Mutating a minibinder against a GmrSD domain protein

The target is a GmrSD restriction endonucleases N-terminal domain-containing protein.

Target sequence: MSNRIRNAQIFDPRTGEYPVDMYIRWIIGGELDFDANYQREYVWGHEEQQAFLNVVISGFPIGSVALAKAPDWCSRELPYIEVVDGKQRLTTLKKFITNEIPIILADGPLYWRDMTRAEQLAFGRRPLPAIVLDEVTYKDRLAYFMAVNFTGVPQSEEHKRHVMQLMEAAQ

Starting binder sequence: SEILDKDEQFDAYSAAFEFAEESGNPKANRPYQHLYDTGPKTDEEVARIAAEFLDEDEEEILEYLEEAAQ

All structures and outcomes described here are computed predictions, and none comes from an experiment.

1. Problem: What does Y32W, in helix 2 of the starting binder, do? Solution: Predicted affinity is higher, and this variant becomes the working design. Tyrosine lies against target D21, M22 and R25 and hydrogen-bonds to D21, whereas tryptophan is modelled here against M22 alone. Binder N29 also gains contact with target W26. Nonpolar contact with M22 may matter more than the hydrogen bond.

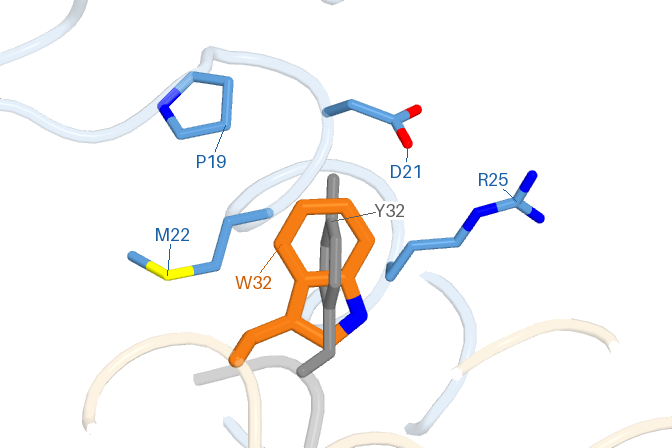
Y32W, with the old side chain in gray, the new one in orange, and target P19, D21, M22 and R25 in blue. These views use one predicted model apiece and draw its polar contacts as dashes; the text counts only contacts that most of the models share.

2. Problem: How does the working design respond to E18Y/P31A/Q33M? Solution: The combination is predicted to be beneficial, and all three mutations carry forward. In helix 2, methionine 33 gives up glutamine's hydrogen bond to target K69, keeps contact with target Y18, W26 and K69, and also reaches W73 and I81. A flexible nonpolar chain plausibly suits this largely aromatic patch. Binder position 18 only grazes the target and position 31 has no lasting contact, but no mutation can be credited individually.

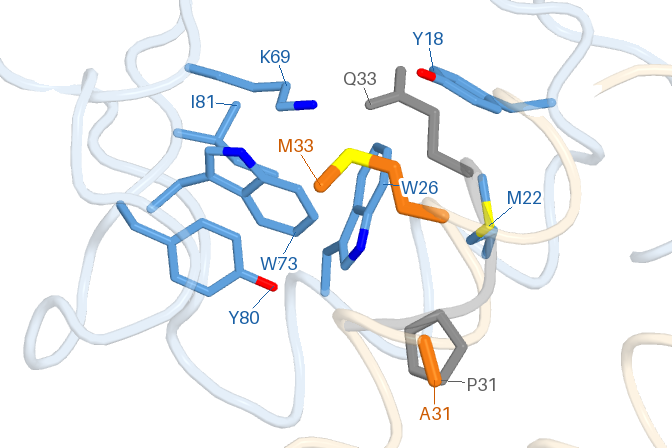
Q33M and P31A, with target Y18, W26, K69, W73 and I81 among the residues shown.

3. Problem: What follows from D37Y, in helix 2? Solution: Predicted affinity is far lower, so D37 stays. The aspartate forms salt bridges with target R14 and K69 and a hydrogen bond with target Y18. The variant cannot be placed reliably, leaving its contacts unknown, but removing the negative charge between two basic residues is a likely cause.

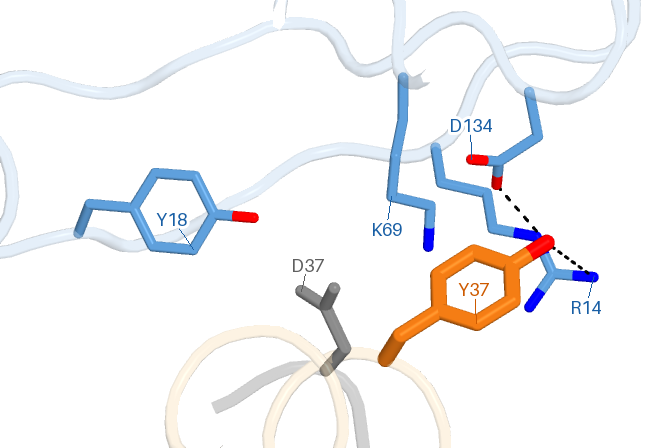
D37Y beside target R14, Y18, K69 and D134.

4. Problem: What about D37K at the same position? Solution: It is predicted to be strongly deleterious and is dropped. Again there is no trustworthy bound arrangement. Lysine would bring a positive charge toward target R14 and K69, and the two replacements together suggest that this site needs an acidic partner.

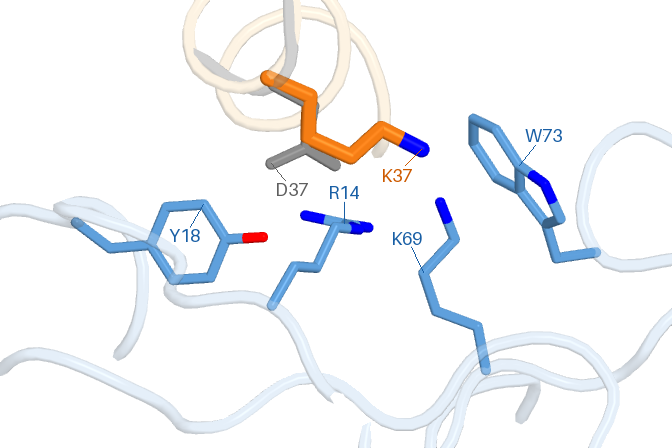
D37K laid onto the earlier design's pose, with target R14, Y18, K69 and W73.

5. Problem: How does the loop mutation K27M fare? Solution: It is predicted to be neutral, and the working design keeps K27. Methionine settles against target C74, which lysine only brushes. Meanwhile, binder R30 loses its packing and backbone hydrogen bond with that cysteine, so the changes may cancel.

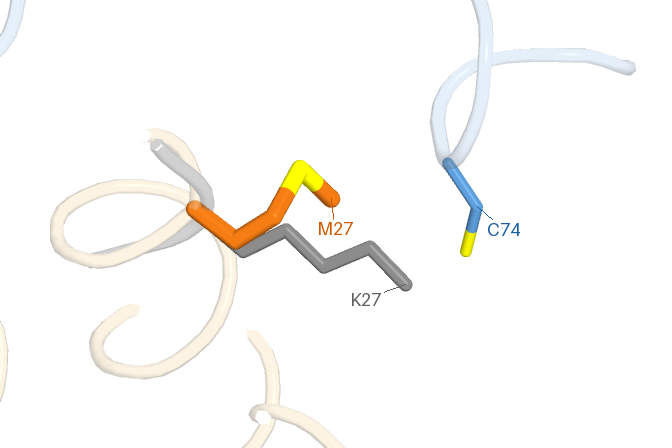
K27M next to target C74.

6. Problem: What is the effect of S14Y, in helix 1? Solution: Predicted affinity is about the same, so S14 remains. Serine has no persistent contact, while the longer tyrosine hydrogen-bonds to target R117. Binder F10, a turn away, loses contact with target D21 and G124, possibly offsetting the new bond.

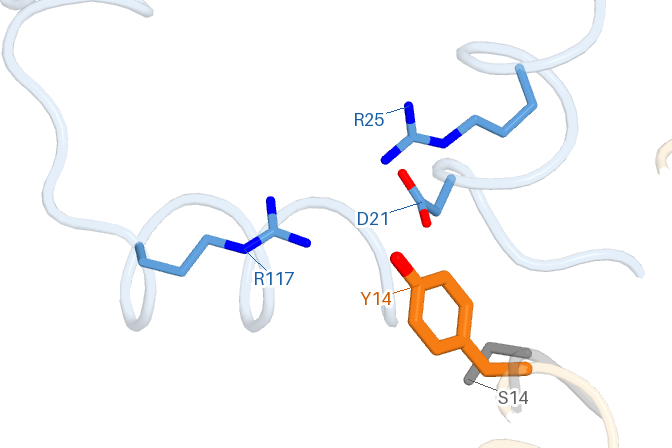
S14Y with target D21, R25 and R117.

7. Problem: What happens with W32L, in helix 2? Solution: Predicted affinity is higher, and L32 enters the working design. Tryptophan, by this stage, rests against target D21, M22 and R25; leucine touches only M22. Binder N29 regains a hydrogen bond to the backbone of target R25, although it loses contact with target W26, and binder M33 with target I81. Since tryptophan improves on tyrosine and leucine on tryptophan, size alone is no explanation. A side chain without the hydroxyl, sitting on M22, seems to be the common factor.

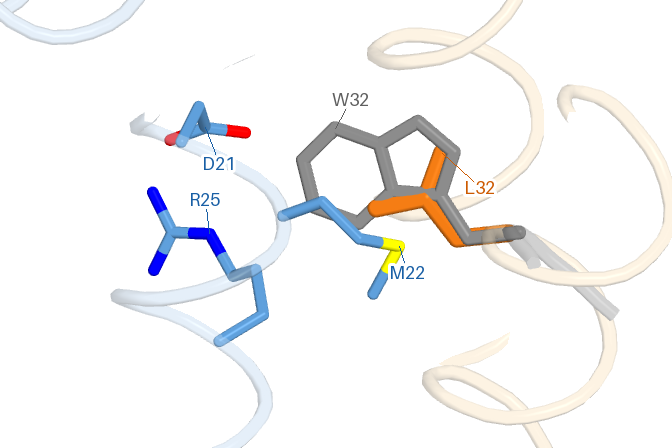
W32L beside target D21, M22 and R25.

8. Problem: How does I49V, in helix 3, compare with the working design? Solution: The mutation is predicted to be neutral and is not kept. Neither residue has a lasting target contact, so trimming one carbon presumably leaves the interface alone.

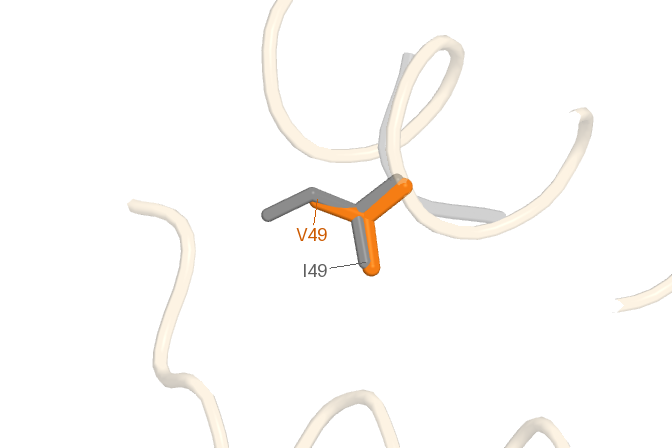
I49V, with no target residue near enough to draw.

9. Problem: What does D43R/D55G/L65I do? Solution: Predicted affinity is essentially unchanged, and none of the three is adopted. These positions lie in helix 3, a loop and helix 4, respectively. None engages the target before or after, which may be why even a charge reversal is tolerated in this set.

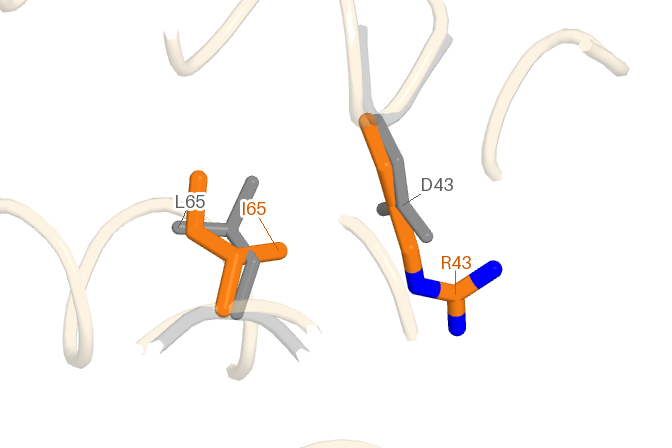
D43R and L65I, with no target residue within drawing range.

10. Problem: What comes of P40A, in a binder loop? Solution: This change is predicted to be neutral, and P40 stays. Alanine allows the backbone more freedom than proline, but neither side chain makes steady contact with the target.

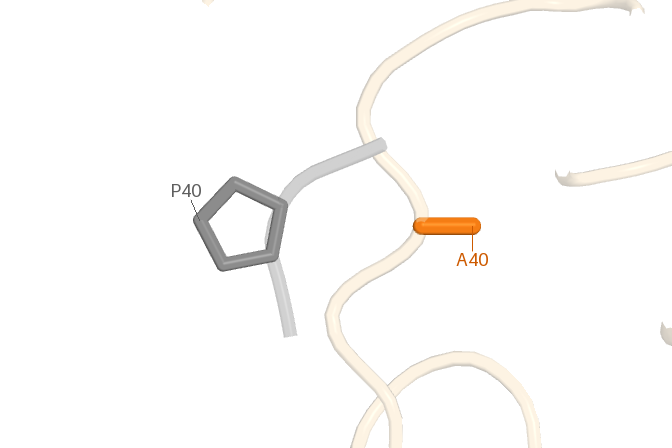
P40A, with the old binder laid onto the new pose and no target residue close enough to show.

11. Problem: How does F10M, in helix 1, fare? Solution: Predicted affinity is lower, so F10 is retained. The phenyl ring lies across target P19, D21, L121, G124 and R125. Methionine keeps most of these but misses L121, and binder M33 loses target W73. Despite new contacts elsewhere with target R25 and R125, a thin, flexible chain appears to cover this patch less well than a ring.

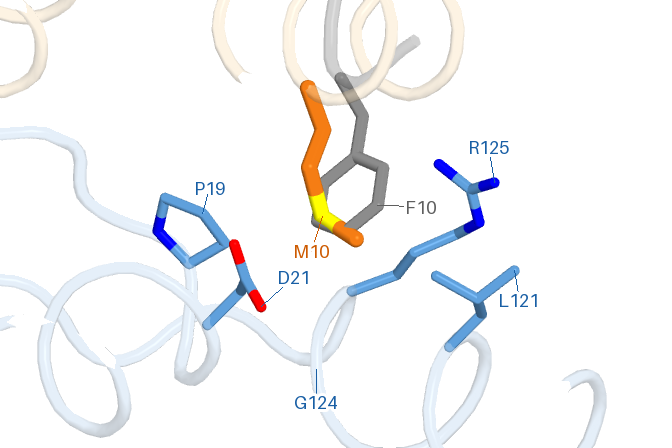
F10M among target P19, D21, L121, G124 and R125.

12. Problem: What is the result of A28P, in helix 2? Solution: Predicted affinity hardly moves, and A28 remains. Neither residue holds a target contact, and proline may be tolerated because it sits at the start of the helix. Binder Y18 gains hydrogen bonds to target R25 and R117, and binder M33 reaches target Y80, without evident benefit.

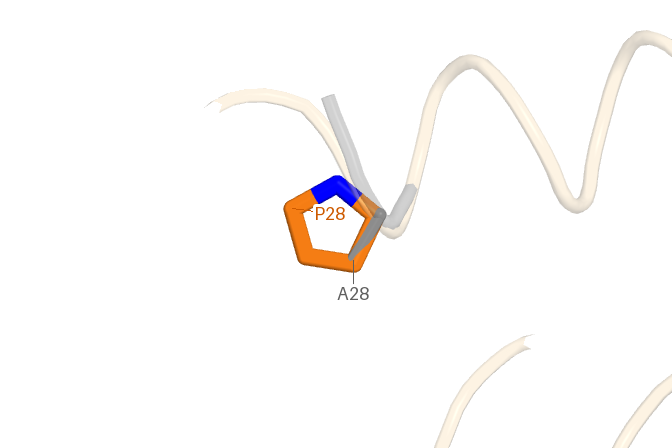
A28P, with no target residue close enough to appear.

13. Problem: How does the working design respond to D7P/N29D/Y36L? Solution: The set is predicted to be strongly deleterious and is discarded. In helix 1, proline removes the salt bridge from binder D7 to target R125, and binder F10 loses target G124 and R125. In helix 2, N29 hydrogen-bonds to target E31 and the backbone of target R25; aspartate trades these bonds for a salt bridge with R25 and puts a negative charge near E31. Leucine 36 keeps target Y18 but exchanges P19 for M22. Charge repulsion and a loosened helix 1 are both plausible causes, though the effects cannot be separated.

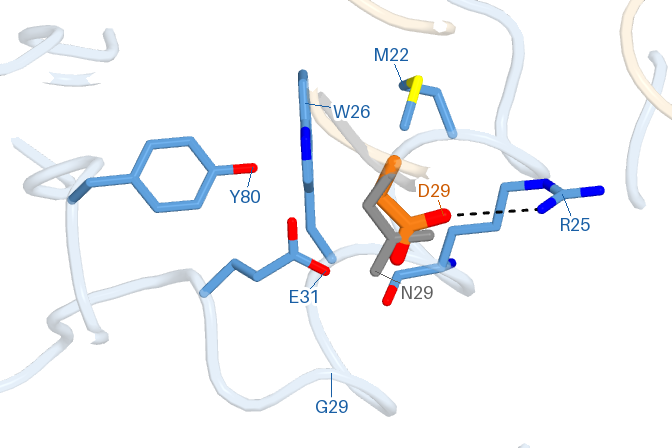
N29D with target M22, R25, W26, G29, E31 and Y80.

14. Problem: What does F10L do in helix 1? Solution: Predicted affinity is lower, and the working design is unchanged. Leucine reaches only target P19 and R125, giving up the ring's contacts with D21, L121 and G124. Taken with round 11, this suggests that being hydrophobic is not enough here and that a broad, flat side chain fits better.

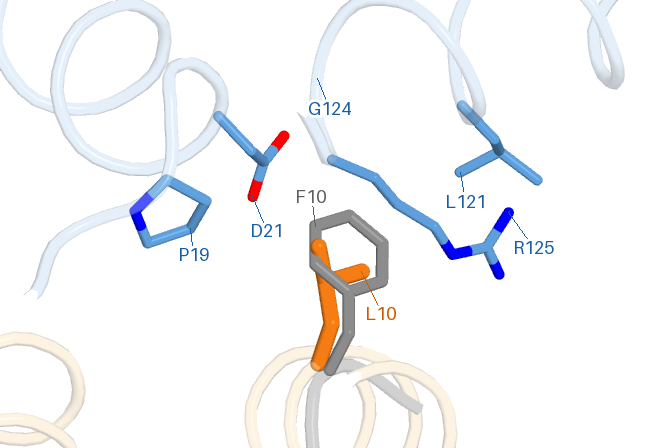
F10L among target P19, D21, L121, G124 and R125.

15. Problem: What follows from D7Y/F17E/F53V? Solution: Together they are predicted to be deleterious, so none carries forward. Tyrosine 7 merely skims target R125, where aspartate makes a salt bridge. Glutamate 17 keeps phenylalanine's contact with target R25 and adds a salt bridge to it. In helix 3, valine 53 holds target W73 but loses C74. Binder F10 also slips off target P19, D21 and G124. The losses seem to outweigh the new charge pairing, with no single mutation clearly responsible.

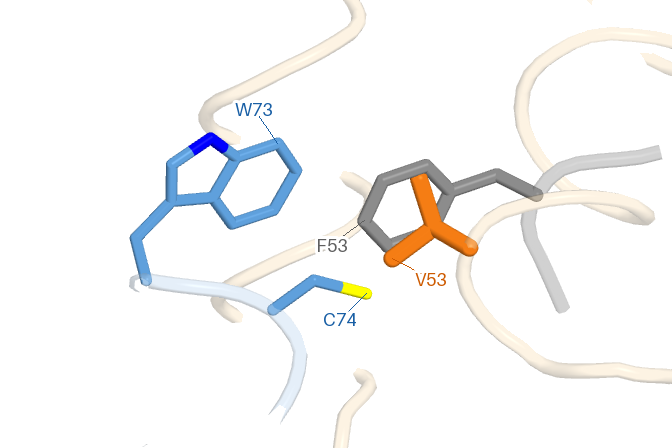
F53V beside target W73 and C74.

16. Problem: How does L32I, in helix 2, compare? Solution: It is predicted to be neutral, so L32 stays. Both isomers rest on target M22, suggesting that this nonpolar contact tolerates either branching pattern. A new hydrogen bond from binder S14 to target R25 brings no clear advantage.

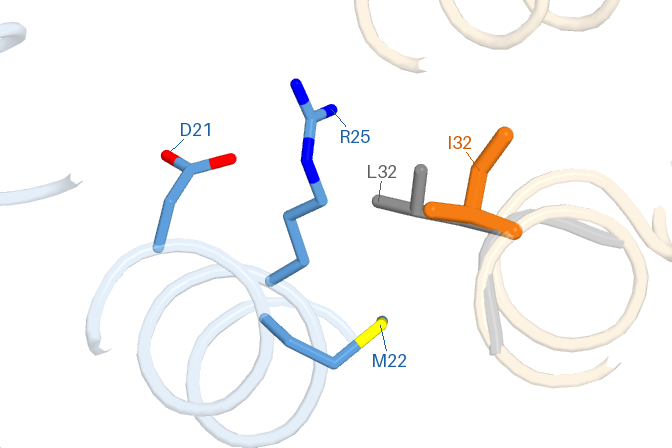
L32I with target D21, M22 and R25.

17. Problem: What is the effect of F10Y/M33T/F53D? Solution: Predicted affinity is lower, and the set is left behind. Tyrosine 10 preserves most of the ring's packing and hydrogen-bonds to the backbone of target L121 and R125. Threonine 33 touches and hydrogen-bonds to target W26 but lacks methionine's reach to target Y18, K69 and W73. Aspartate 53 leaves target W73 and C74 altogether. Reduced nonpolar coverage around W73 is a reasonable explanation, and the effect of F10Y alone remains unknown.

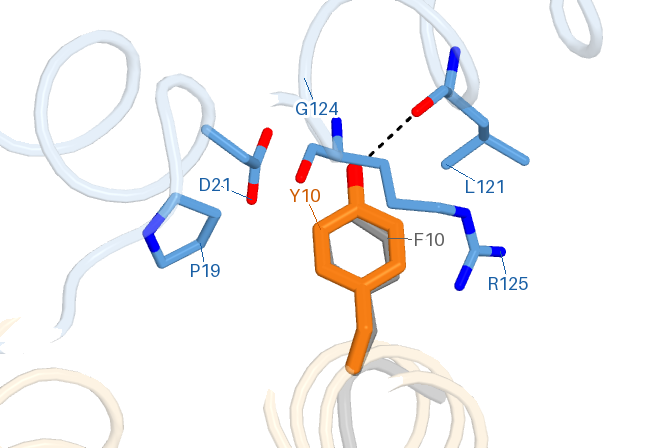
F10Y among target P19, D21, L121, G124 and R125.

18. Problem: What happens with Y18A, in the binder's helix 1? Solution: Predicted affinity is about level, and the tyrosine is kept. Neither side chain has a stable target contact, which suggests that this ring contributes little to the gain in round 2.

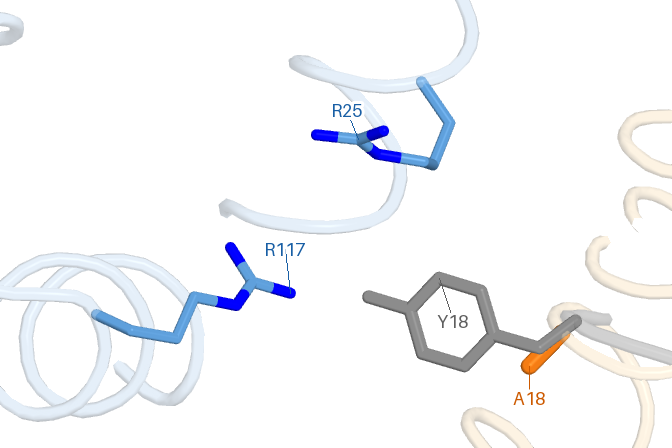
Binder mutation Y18A with target R25 and R117.

The best design overall is the working design from round 7, which differs from the start by E18Y/P31A/Y32L/Q33M. Its predicted affinity is far higher than the starting binder's, and its interface is modelled with confidence.

Final binder sequence: SEILDKDEQFDAYSAAFYFAEESGNPKANRALMHLYDTGPKTDEEVARIAAEFLDEDEEEILEYLEEAAQ

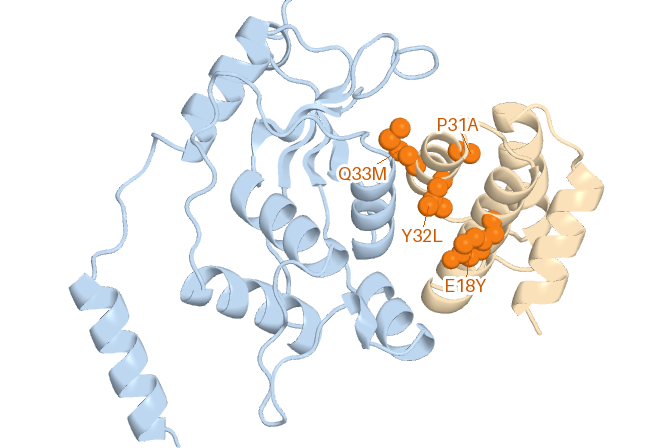
The whole final complex, with the target in pale blue, the binder in pale orange, and side chains that differ from the start as orange spheres.

The predictions favor a binder whose helix 2 combines nonpolar packing with well-placed polar groups. They favor leucine or isoleucine at position 32, on target M22, and aspartate at 37, between target R14 and K69. A long nonpolar residue such as methionine appears to suit position 33, against target Y18, W26 and W73, although that evidence comes from combined mutations. In helix 1, they favor phenylalanine at 10, spanning target P19, L121 and their neighbors.

Other modelled contacts are never tested singly. Binder D7 and D11 pair with target R125, binder F17 and N29 meet target R25, and binder Y36 lies on target Y18 and P19. Binder R30 hydrogen-bonds to the backbone of target W73, C74 and R76, while binder F53 covers W73 and C74.

The predictions argue against tyrosine or lysine at binder position 37 and against methionine or leucine at 10. More tentatively, they disfavor removing the acid at 7, placing an acid at 29 beside target E31, and putting small or polar residues at 33 and 53. Mutations away from the interface tend to leave predicted affinity where it is, and an extra hydrogen bond at the rim does not reliably raise it.